Minibinder design against a HicB family antitoxin

The target is a HicB family antitoxin from a type II toxin-antitoxin system in Bacillota, and the binder has 68 residues.

Target sequence: MVKERYIYPAIFDYADDGISVEFPDLPGCITCGDTEEEALHMAKEALALHLYGMEQEGMAIPEPSKISQIKAEPNQAIVLIEVWMPPFRDRMEEKAVKKTLTIPKWLNDMAEERKVNFSQVLQAALKEYLGLEGRHRQ

Starting binder: MNYKDFEIISMKEYESDNGRKLLRMRVQLKGTKYILDFVMPLEADSLERSLRRLYRFARRKLRKEERR

Backbone model:
């Protein structure tokens, strides 16, 4: 059965310059906001994006911890974040520009055998070609 | 701000459900295999604050890794 709804606890860490958000069950999934309203909205977007990426890569998605299992430090709050995935998945697909392309049959057949996502590979290649992956050196 | 603690792996723009432009940055903490998957507002008036928060996460995590 395709899972349509996810609920994960997030840690909201309050500082002078706003709120930082992380998900203890999803290491590395982080976001932020200037206010609680923004942080909540950003948490929903970040969670959905992270889970969508895991789904697309066929990764096992960790079970969420219960709020009672998470120790909040001073200036932290534990907030349950719920995401409804079907509209999010549809939105991700609706932003795609349709392109009709011709590639060599041997290359197509190899890619299909490995169940390649052509759109994602093309986007990554275009990003690299266009320099959109950025400079990150000092 | 000091970005020596991580390397940018990728960046991708997104629009939220309300049309707001967002940036998803994936960065690798230097000297580790740890990756931060950071989603932030892509607006000029908030960009520096968002990057400062990413830096704070990176430094905190690096300190934790050094204690292991």
């Amino acid at each position: 059965m395709v899972k349509e709804r996810y609920i994960y606890p997030a840690i909201f860490d309050y500082a002078d310059d706003g709120i930082s958000v992380e998900f203890p069950d999803l290491p590395g999934c982080i976001t932020c906001g200037d206010t609680e309203e923004e942080a909540l909205h950003m948490a929903k977007e970040a969670l959905a994006l992270h889970l969508y990426g895991m789904e697309q890569e066929g990764m096992a998605i960790p079970e969420p911890s219960k709020i009672s299992q998470i120790k909040a430090e001073p200036n932290q709050a534990i907030v349950l974040i719920e995401v409804w995935m079907p509209p999010f998945r549809d939105r991700m697909e609706e932003k795609a520009v349709k392109k009709t392309l011709t590639i060599p049959k041997w290359l197509n057949d190899m890619a299909e055998e490995r169940k390649v996502n052509f759109s994602q590979v093309l986007q990554a290649a275009l990003k690299e070609y266009l320099g959109l992956e950025g400079r990150h050196r000092q | 701000m000091n970005y020596k603690d991580f390397e940018i792996i990728s960046m991708k723009e997104y629009e939220s459900d309300n049309g707001r432009k967002l940036l998803r940055m994936r960065v690798q903490l230097k000297g580790t295999k740890y990756i931060l998957d950071f989603v932030m507002p892509l607006e000029a008036d908030s960009l520096e604050r968002s990057l400062r928060r990413l830096y704070r996460f990176a430094r905190r995590k690096l300190r934790k890794e050094e204690r292991r």

The site includes an exposed strand edge (Ile30 to Cys32), a helix running through Glu38 to Leu49, and a helical patch around Met92. The binder presents three strands and a helix. All structures and effects on binding here are computed by prediction, not measured. Substitutions are always in the binder, and each variant is compared with the parent, the best design so far.

1. M11E, K12F, Y14F and R26E alter the first two strands. Only Tyr14 has steady contacts, with target Leu49 and Met92. Predicted affinity rises, and this variant becomes the parent. Phe14 keeps both contacts and Phe12 adds one to Met92, while the glutamates make none. Fuller cover of this hydrophobic patch may explain the gain, though no substitution is isolated.

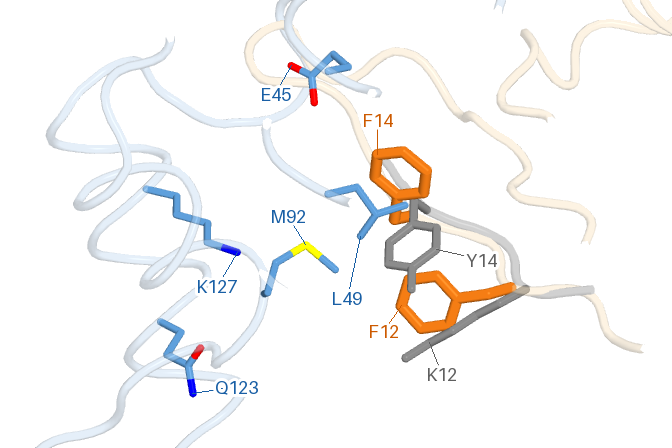
Y14F and K12F near target Leu49 and Met92, with old side chains gray, new ones orange and target residues blue. Only one of the repeated predictions is pictured each time, with dashes for its possible hydrogen bonds; the discussion ignores those that don't recur across predictions.

2. S16D, L36Y and D37N change residues that touch target Glu45, touch Ile30, and pair with the Gly28 and Ile30 backbone, respectively. The variant ranks better and takes over as parent. The third-strand contacts persist, while Asp16 packs against and hydrogen-bonds to target His41, a plausible source of the gain. Binder Phe12 also reaches Leu49, and Lys61 reaches target Glu22.

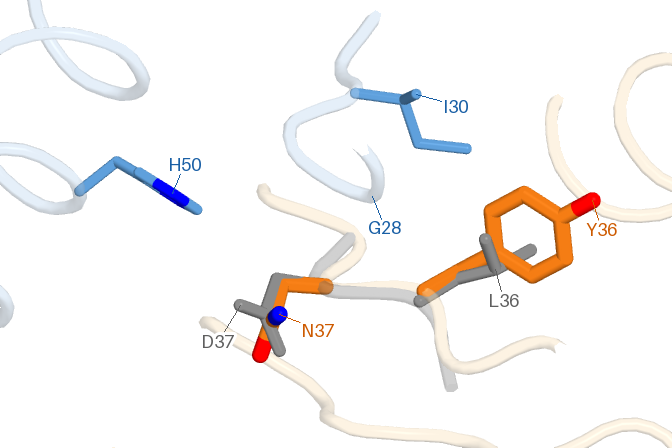
D37N and L36Y beside target Gly28, Ile30 and His50.

3. D17E, E48K and R53P come next. Binder Asp17 makes a backbone hydrogen bond to target Glu45, and Glu48 has no steady partner. Arg53 bonds to the target backbone at Asp17 and Gly33, packs against Gly18 and Cys32, and salt-bridges Asp34. Predicted affinity falls. Pro53 retains only Cys32, and neighbouring Leu54 leaves the target strand, suggesting that proline both removes polar contacts and disturbs the helix.

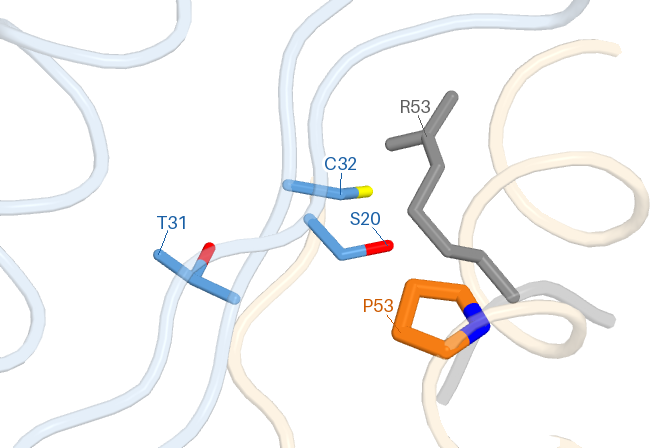
R53P near target Ser20, Thr31 and Cys32, with the old binder laid onto the new pose.

4. E13S, D17N, R24H and F38L affect backbone bonds to target Lys95 and Glu45 and packing against Leu49 and Ile30, in that order. The predicted effect is strongly negative. Ser13 loses Lys95 and binder Phe12 loses Met92, although the other three positions keep their partners. Smaller side chains at 24 and 38 may fill the interface less well.

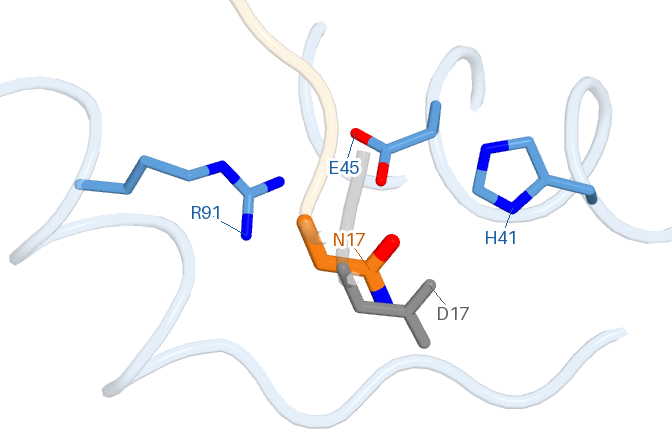
D17N with target His41, Glu45 and Arg91.

5. E13P, D17E and R24M revisit the residues touching target Lys95, Glu45 and Leu49. This variant ranks worse. Met24 still meets Leu49, and Glu17 adds His41 while remaining near the like charge of Glu45. Pro13 loses the Lys95 bond, possibly because proline suits a strand poorly.

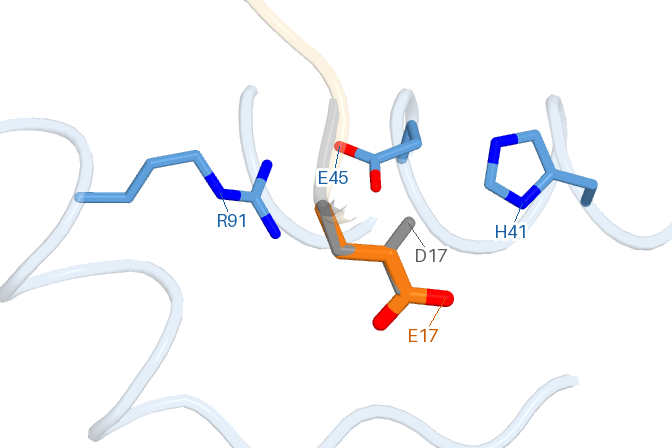
D17E with target His41, Glu45 and Arg91.

6. D17E, R24M and R53P combine changes opposite target Glu45, Leu49 and the region around Asp34. Predicted affinity decreases. Glu17 and Met24 hold their contacts, but Pro53 again touches only Cys32. Loss of the arginine's polar network is a likely contributor.

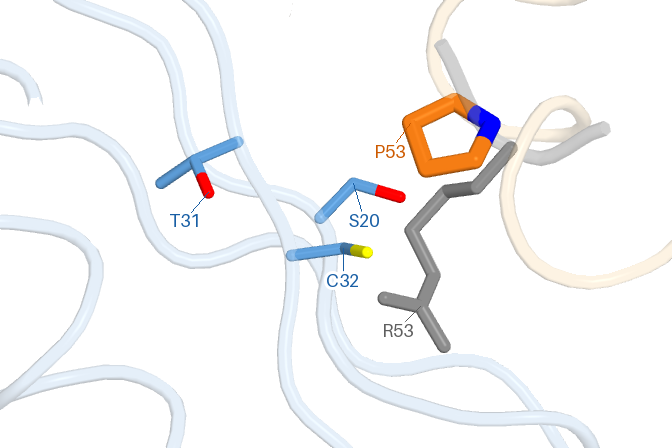
R53P by target Ser20, Thr31 and Cys32, with the old binder superposed on the new pose.

7. F12Q, E15D, L22V and F57K span the interface. Phe12 covers target Leu49 and Met92, Glu15 has a backbone bond to Arg91, Leu22 meets Met42 and Glu45, and Phe57 lies over Asp13, Ser20 and Glu22. Predicted affinity falls sharply, and the binder cannot be placed reliably. Removing two aromatic rings and shortening a leucine may sacrifice too much packing.

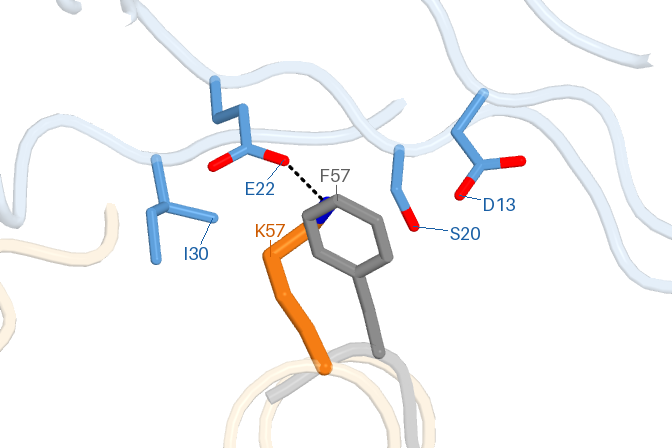
F57K with target Asp13, Ser20, Glu22 and Ile30.

8. E15Q, R24T, Y36R and R49Q replace partners of target Arg91, Leu49, Ile30 and Asp34, respectively. The variant ranks far worse. The first three contacts survive, but Gln49 only grazes Asp34. The missing salt bridge may matter, as may a charged Arg36 against hydrophobic Ile30.

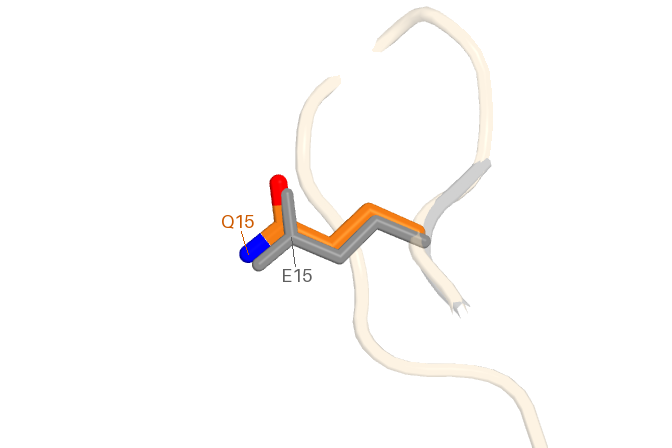
E15Q, with no target residue near enough to draw.

9. D17N, R20P, V39G and L54I are tested together. Binder Asp17 bonds to target Glu45, and Arg20 salt-bridges Glu38. Val39 pairs with the target strand and touches Ala46, while Leu54 rests on Ile30 through Cys32. The predicted effect is strongly negative, with no dependable binding geometry. Proline and glycine both tend to destabilize strands, so the binder's sheet may suffer.

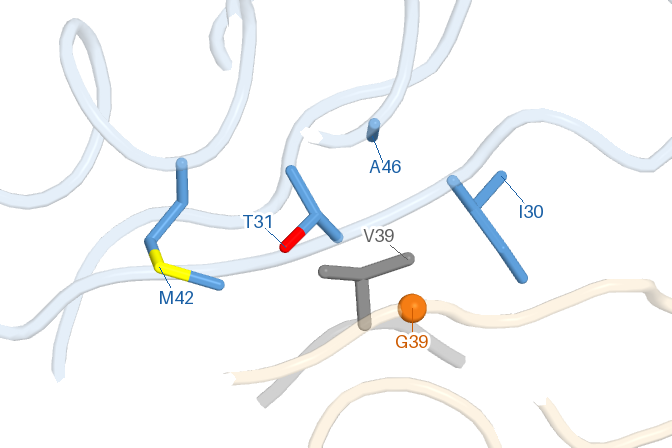
V39G with target Ile30, Thr31, Met42 and Ala46.

10. F12M, E15D, R53F and R60I change the residues facing target Leu49 and Met92, Arg91, the Asp34 region, and Asp13. Predicted affinity decreases. Met12 and Asp15 keep their partners. Phe53 packs against target Asp17, Gly18 and Cys32 without polar bonds, and Ile60 loses the Asp13 salt bridge. Hydrophobic residues seem a poor match for this acidic surface.

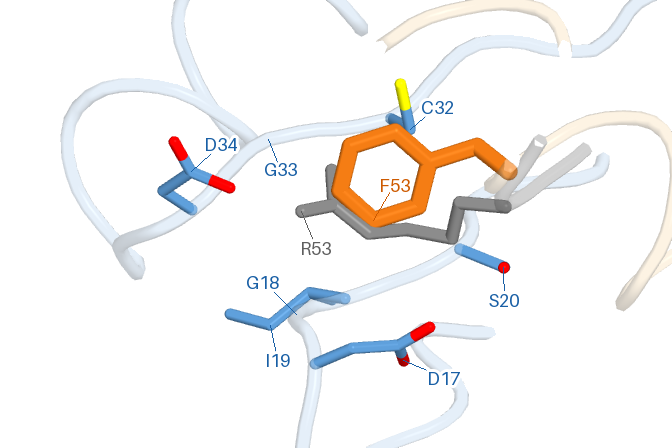
R53F among target Asp17, Gly18, Cys32 and Asp34.

11. D17E, P41E, S50N and K61E follow. Binder Asp17 bonds to target Glu45, Pro41 packs against Met42, Ser50 skims Cys32, and Lys61 salt-bridges Glu22. The variant ranks worse. Binder Glu41 now sits near target Glu38, and Glu61 near target Glu22, so repulsion is a likely cost.

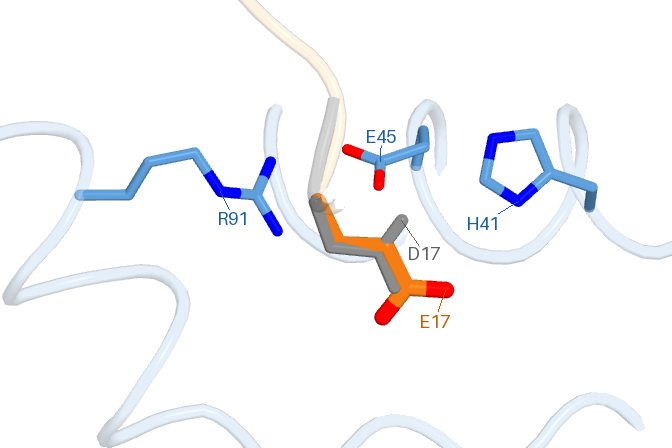
D17E beside target His41, Glu45 and Arg91.

12. In F14M, D16A, F38W and P41A, the old residues contact target Leu49 and Met92, His41 and Glu45, Ile30, and Met42, respectively. Predicted affinity falls steeply. Met14 trades Met92 for Phe88, Ala16 loses His41, and Ala41 hardly reaches Met42. Trp38 adds Cys32, but binder Leu54 loses it. These scattered losses probably outweigh the additions.

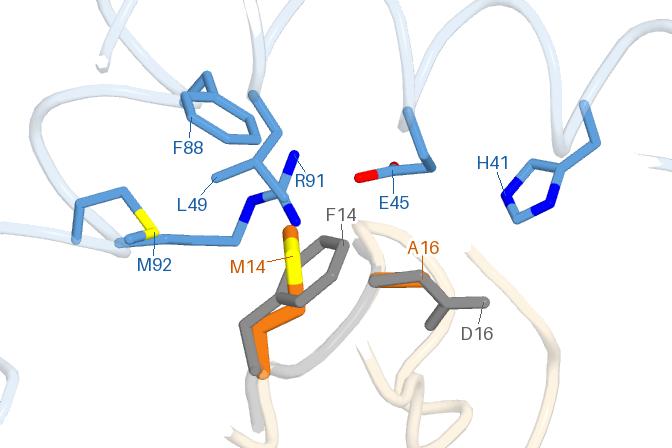
F14M and D16A with target His41, Glu45, Leu49, Phe88 and Met92.

13. R24M, P41I and R53P replace partners of target Leu49, Met42 and the Asp34 region. Predicted affinity decreases greatly. Ile41 adds target Glu38, but Pro53 keeps only Cys32, and the salt bridges from binder Arg20 and Arg49 also disappear. Losing so much charge pairing may account for the drop.

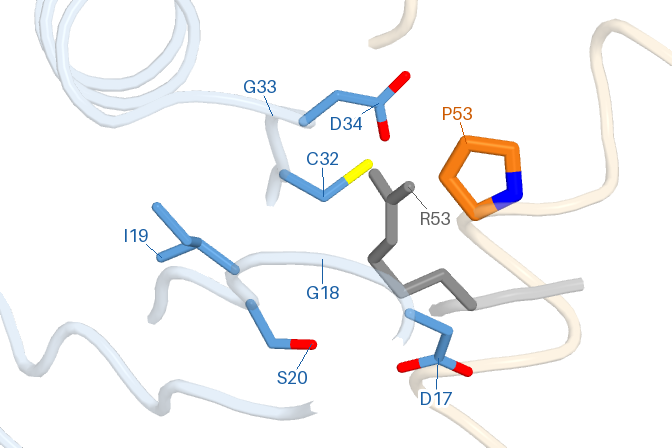
R53P with target Asp17, Gly18, Cys32 and Asp34.

14. D16T, R24L and I35K change residues that bond to target His41, touch Leu49 and brush Gly28, respectively. The variant ranks much worse. Thr16 still packs against His41 but makes no hydrogen bond; binder Asp17 also loses its Glu45 bond, and Phe12 loses Leu49. A looser first strand is a possible explanation.

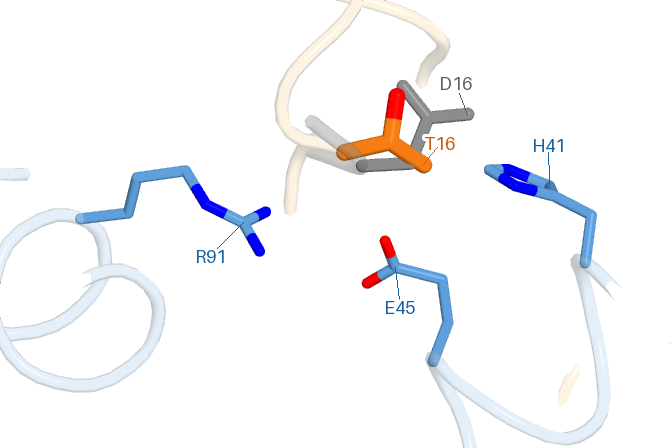
D16T with target His41, Glu45 and Arg91.

15. F12D, R20N, P41L and R53N alter packing against target Leu49, Met92 and Met42 and the salt bridges to Glu38 and Asp34. The predicted effect is strongly negative, and the binder's placement is uncertain. An acid facing the hydrophobic patch and two fewer positive charges could each contribute.

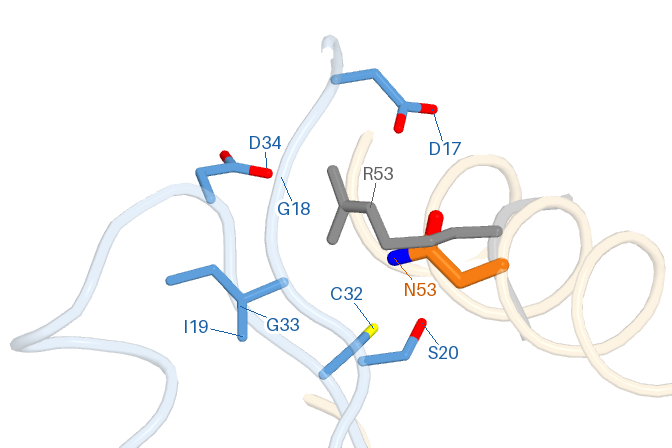
R53N near target Asp17, Cys32 and Asp34, with the variant laid onto the earlier design's pose.

16. E13P, P41I, R53P and R60K involve the partners of target Lys95, Met42, the Asp34 region and Asp13. Predicted affinity falls. Lys60 preserves its salt bridge and Ile41 adds target Glu38, but both new prolines lose hydrogen bonds, which probably offsets that extra packing.

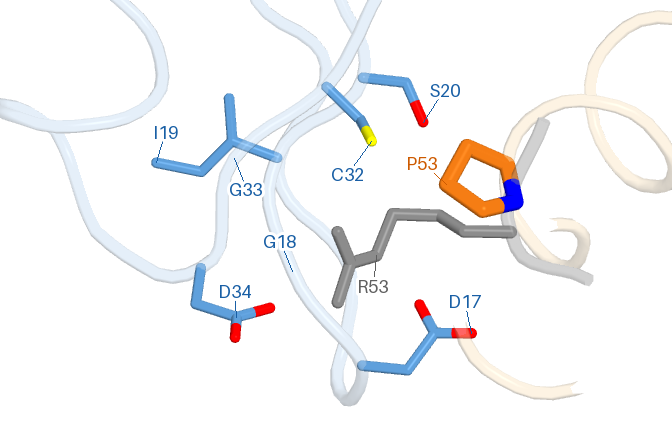
R53P beside target Asp17, Gly18, Gly33 and Asp34.

17. F38L, V39I, R53A and R56Y change two residues along target Ile30 and two arginines salt-bridged to target Asp34 and Asp17. The variant ranks far worse. Strand pairing persists and Ile39 reaches Met42, but binder Pro41 loses that contact. Ala53 touches only Cys32 and Tyr56 has no steady partner, again suggesting a need for positive charge.

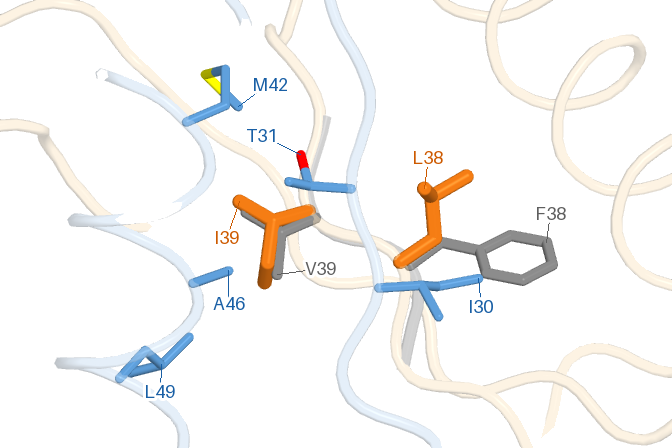
V39I and F38L with target Ile30, Thr31, Met42, Ala46 and Leu49.

Variant 2 is the best design overall, carrying M11E, K12F, Y14F, S16D, R26E, L36Y and D37N. It ranks far better than the start, and its predicted interface is confident.

Final binder: MNYKDFEIISEFEFEDDNGRKLLRMEVQLKGTKYIYNFVMPLEADSLERSLRRLYRFARRKLRKEERR

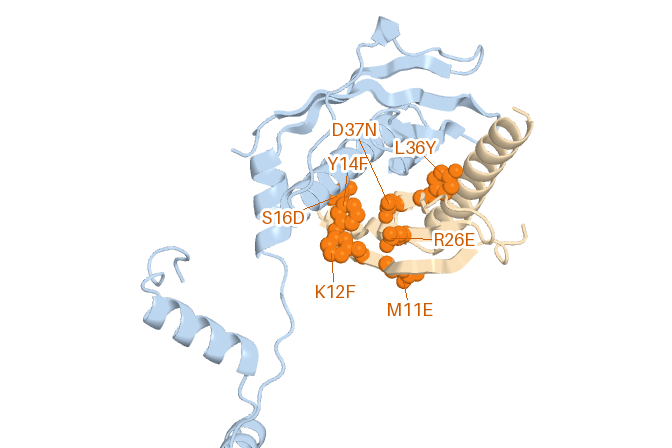
The final complex, with the target pale blue, the binder pale orange and side chains that differ from the start as orange spheres.

Every variant changes several positions, so single-residue preferences remain inferences. The predictions favor a binder strand paired through Asn37 and Val39 with the target edge at Gly28 to Thr31, supported by hydrophobic packing from Tyr36, Phe38 and Leu54. They favor phenylalanines at 12 and 14 over target Leu49 and Met92, Leu22 and Pro41 against Met42, and an aspartate at 16 that hydrogen-bonds to His41.

The target's acidic residues appear to want positive partners: binder Arg20 for Glu38, Arg49 and Arg53 for Asp34, Arg56 for Asp17, Arg60 for Asp13, and Lys61 for Glu22, with Phe57 packed alongside. The predictions argue against new prolines or glycines in the binder's strands, proline in its helix, polar residues over the hydrophobic patch, and acids facing target Glu22 or Glu38. Above all, they favor keeping the long, charged side chain of Arg53, since every variant that replaces it ranks worse.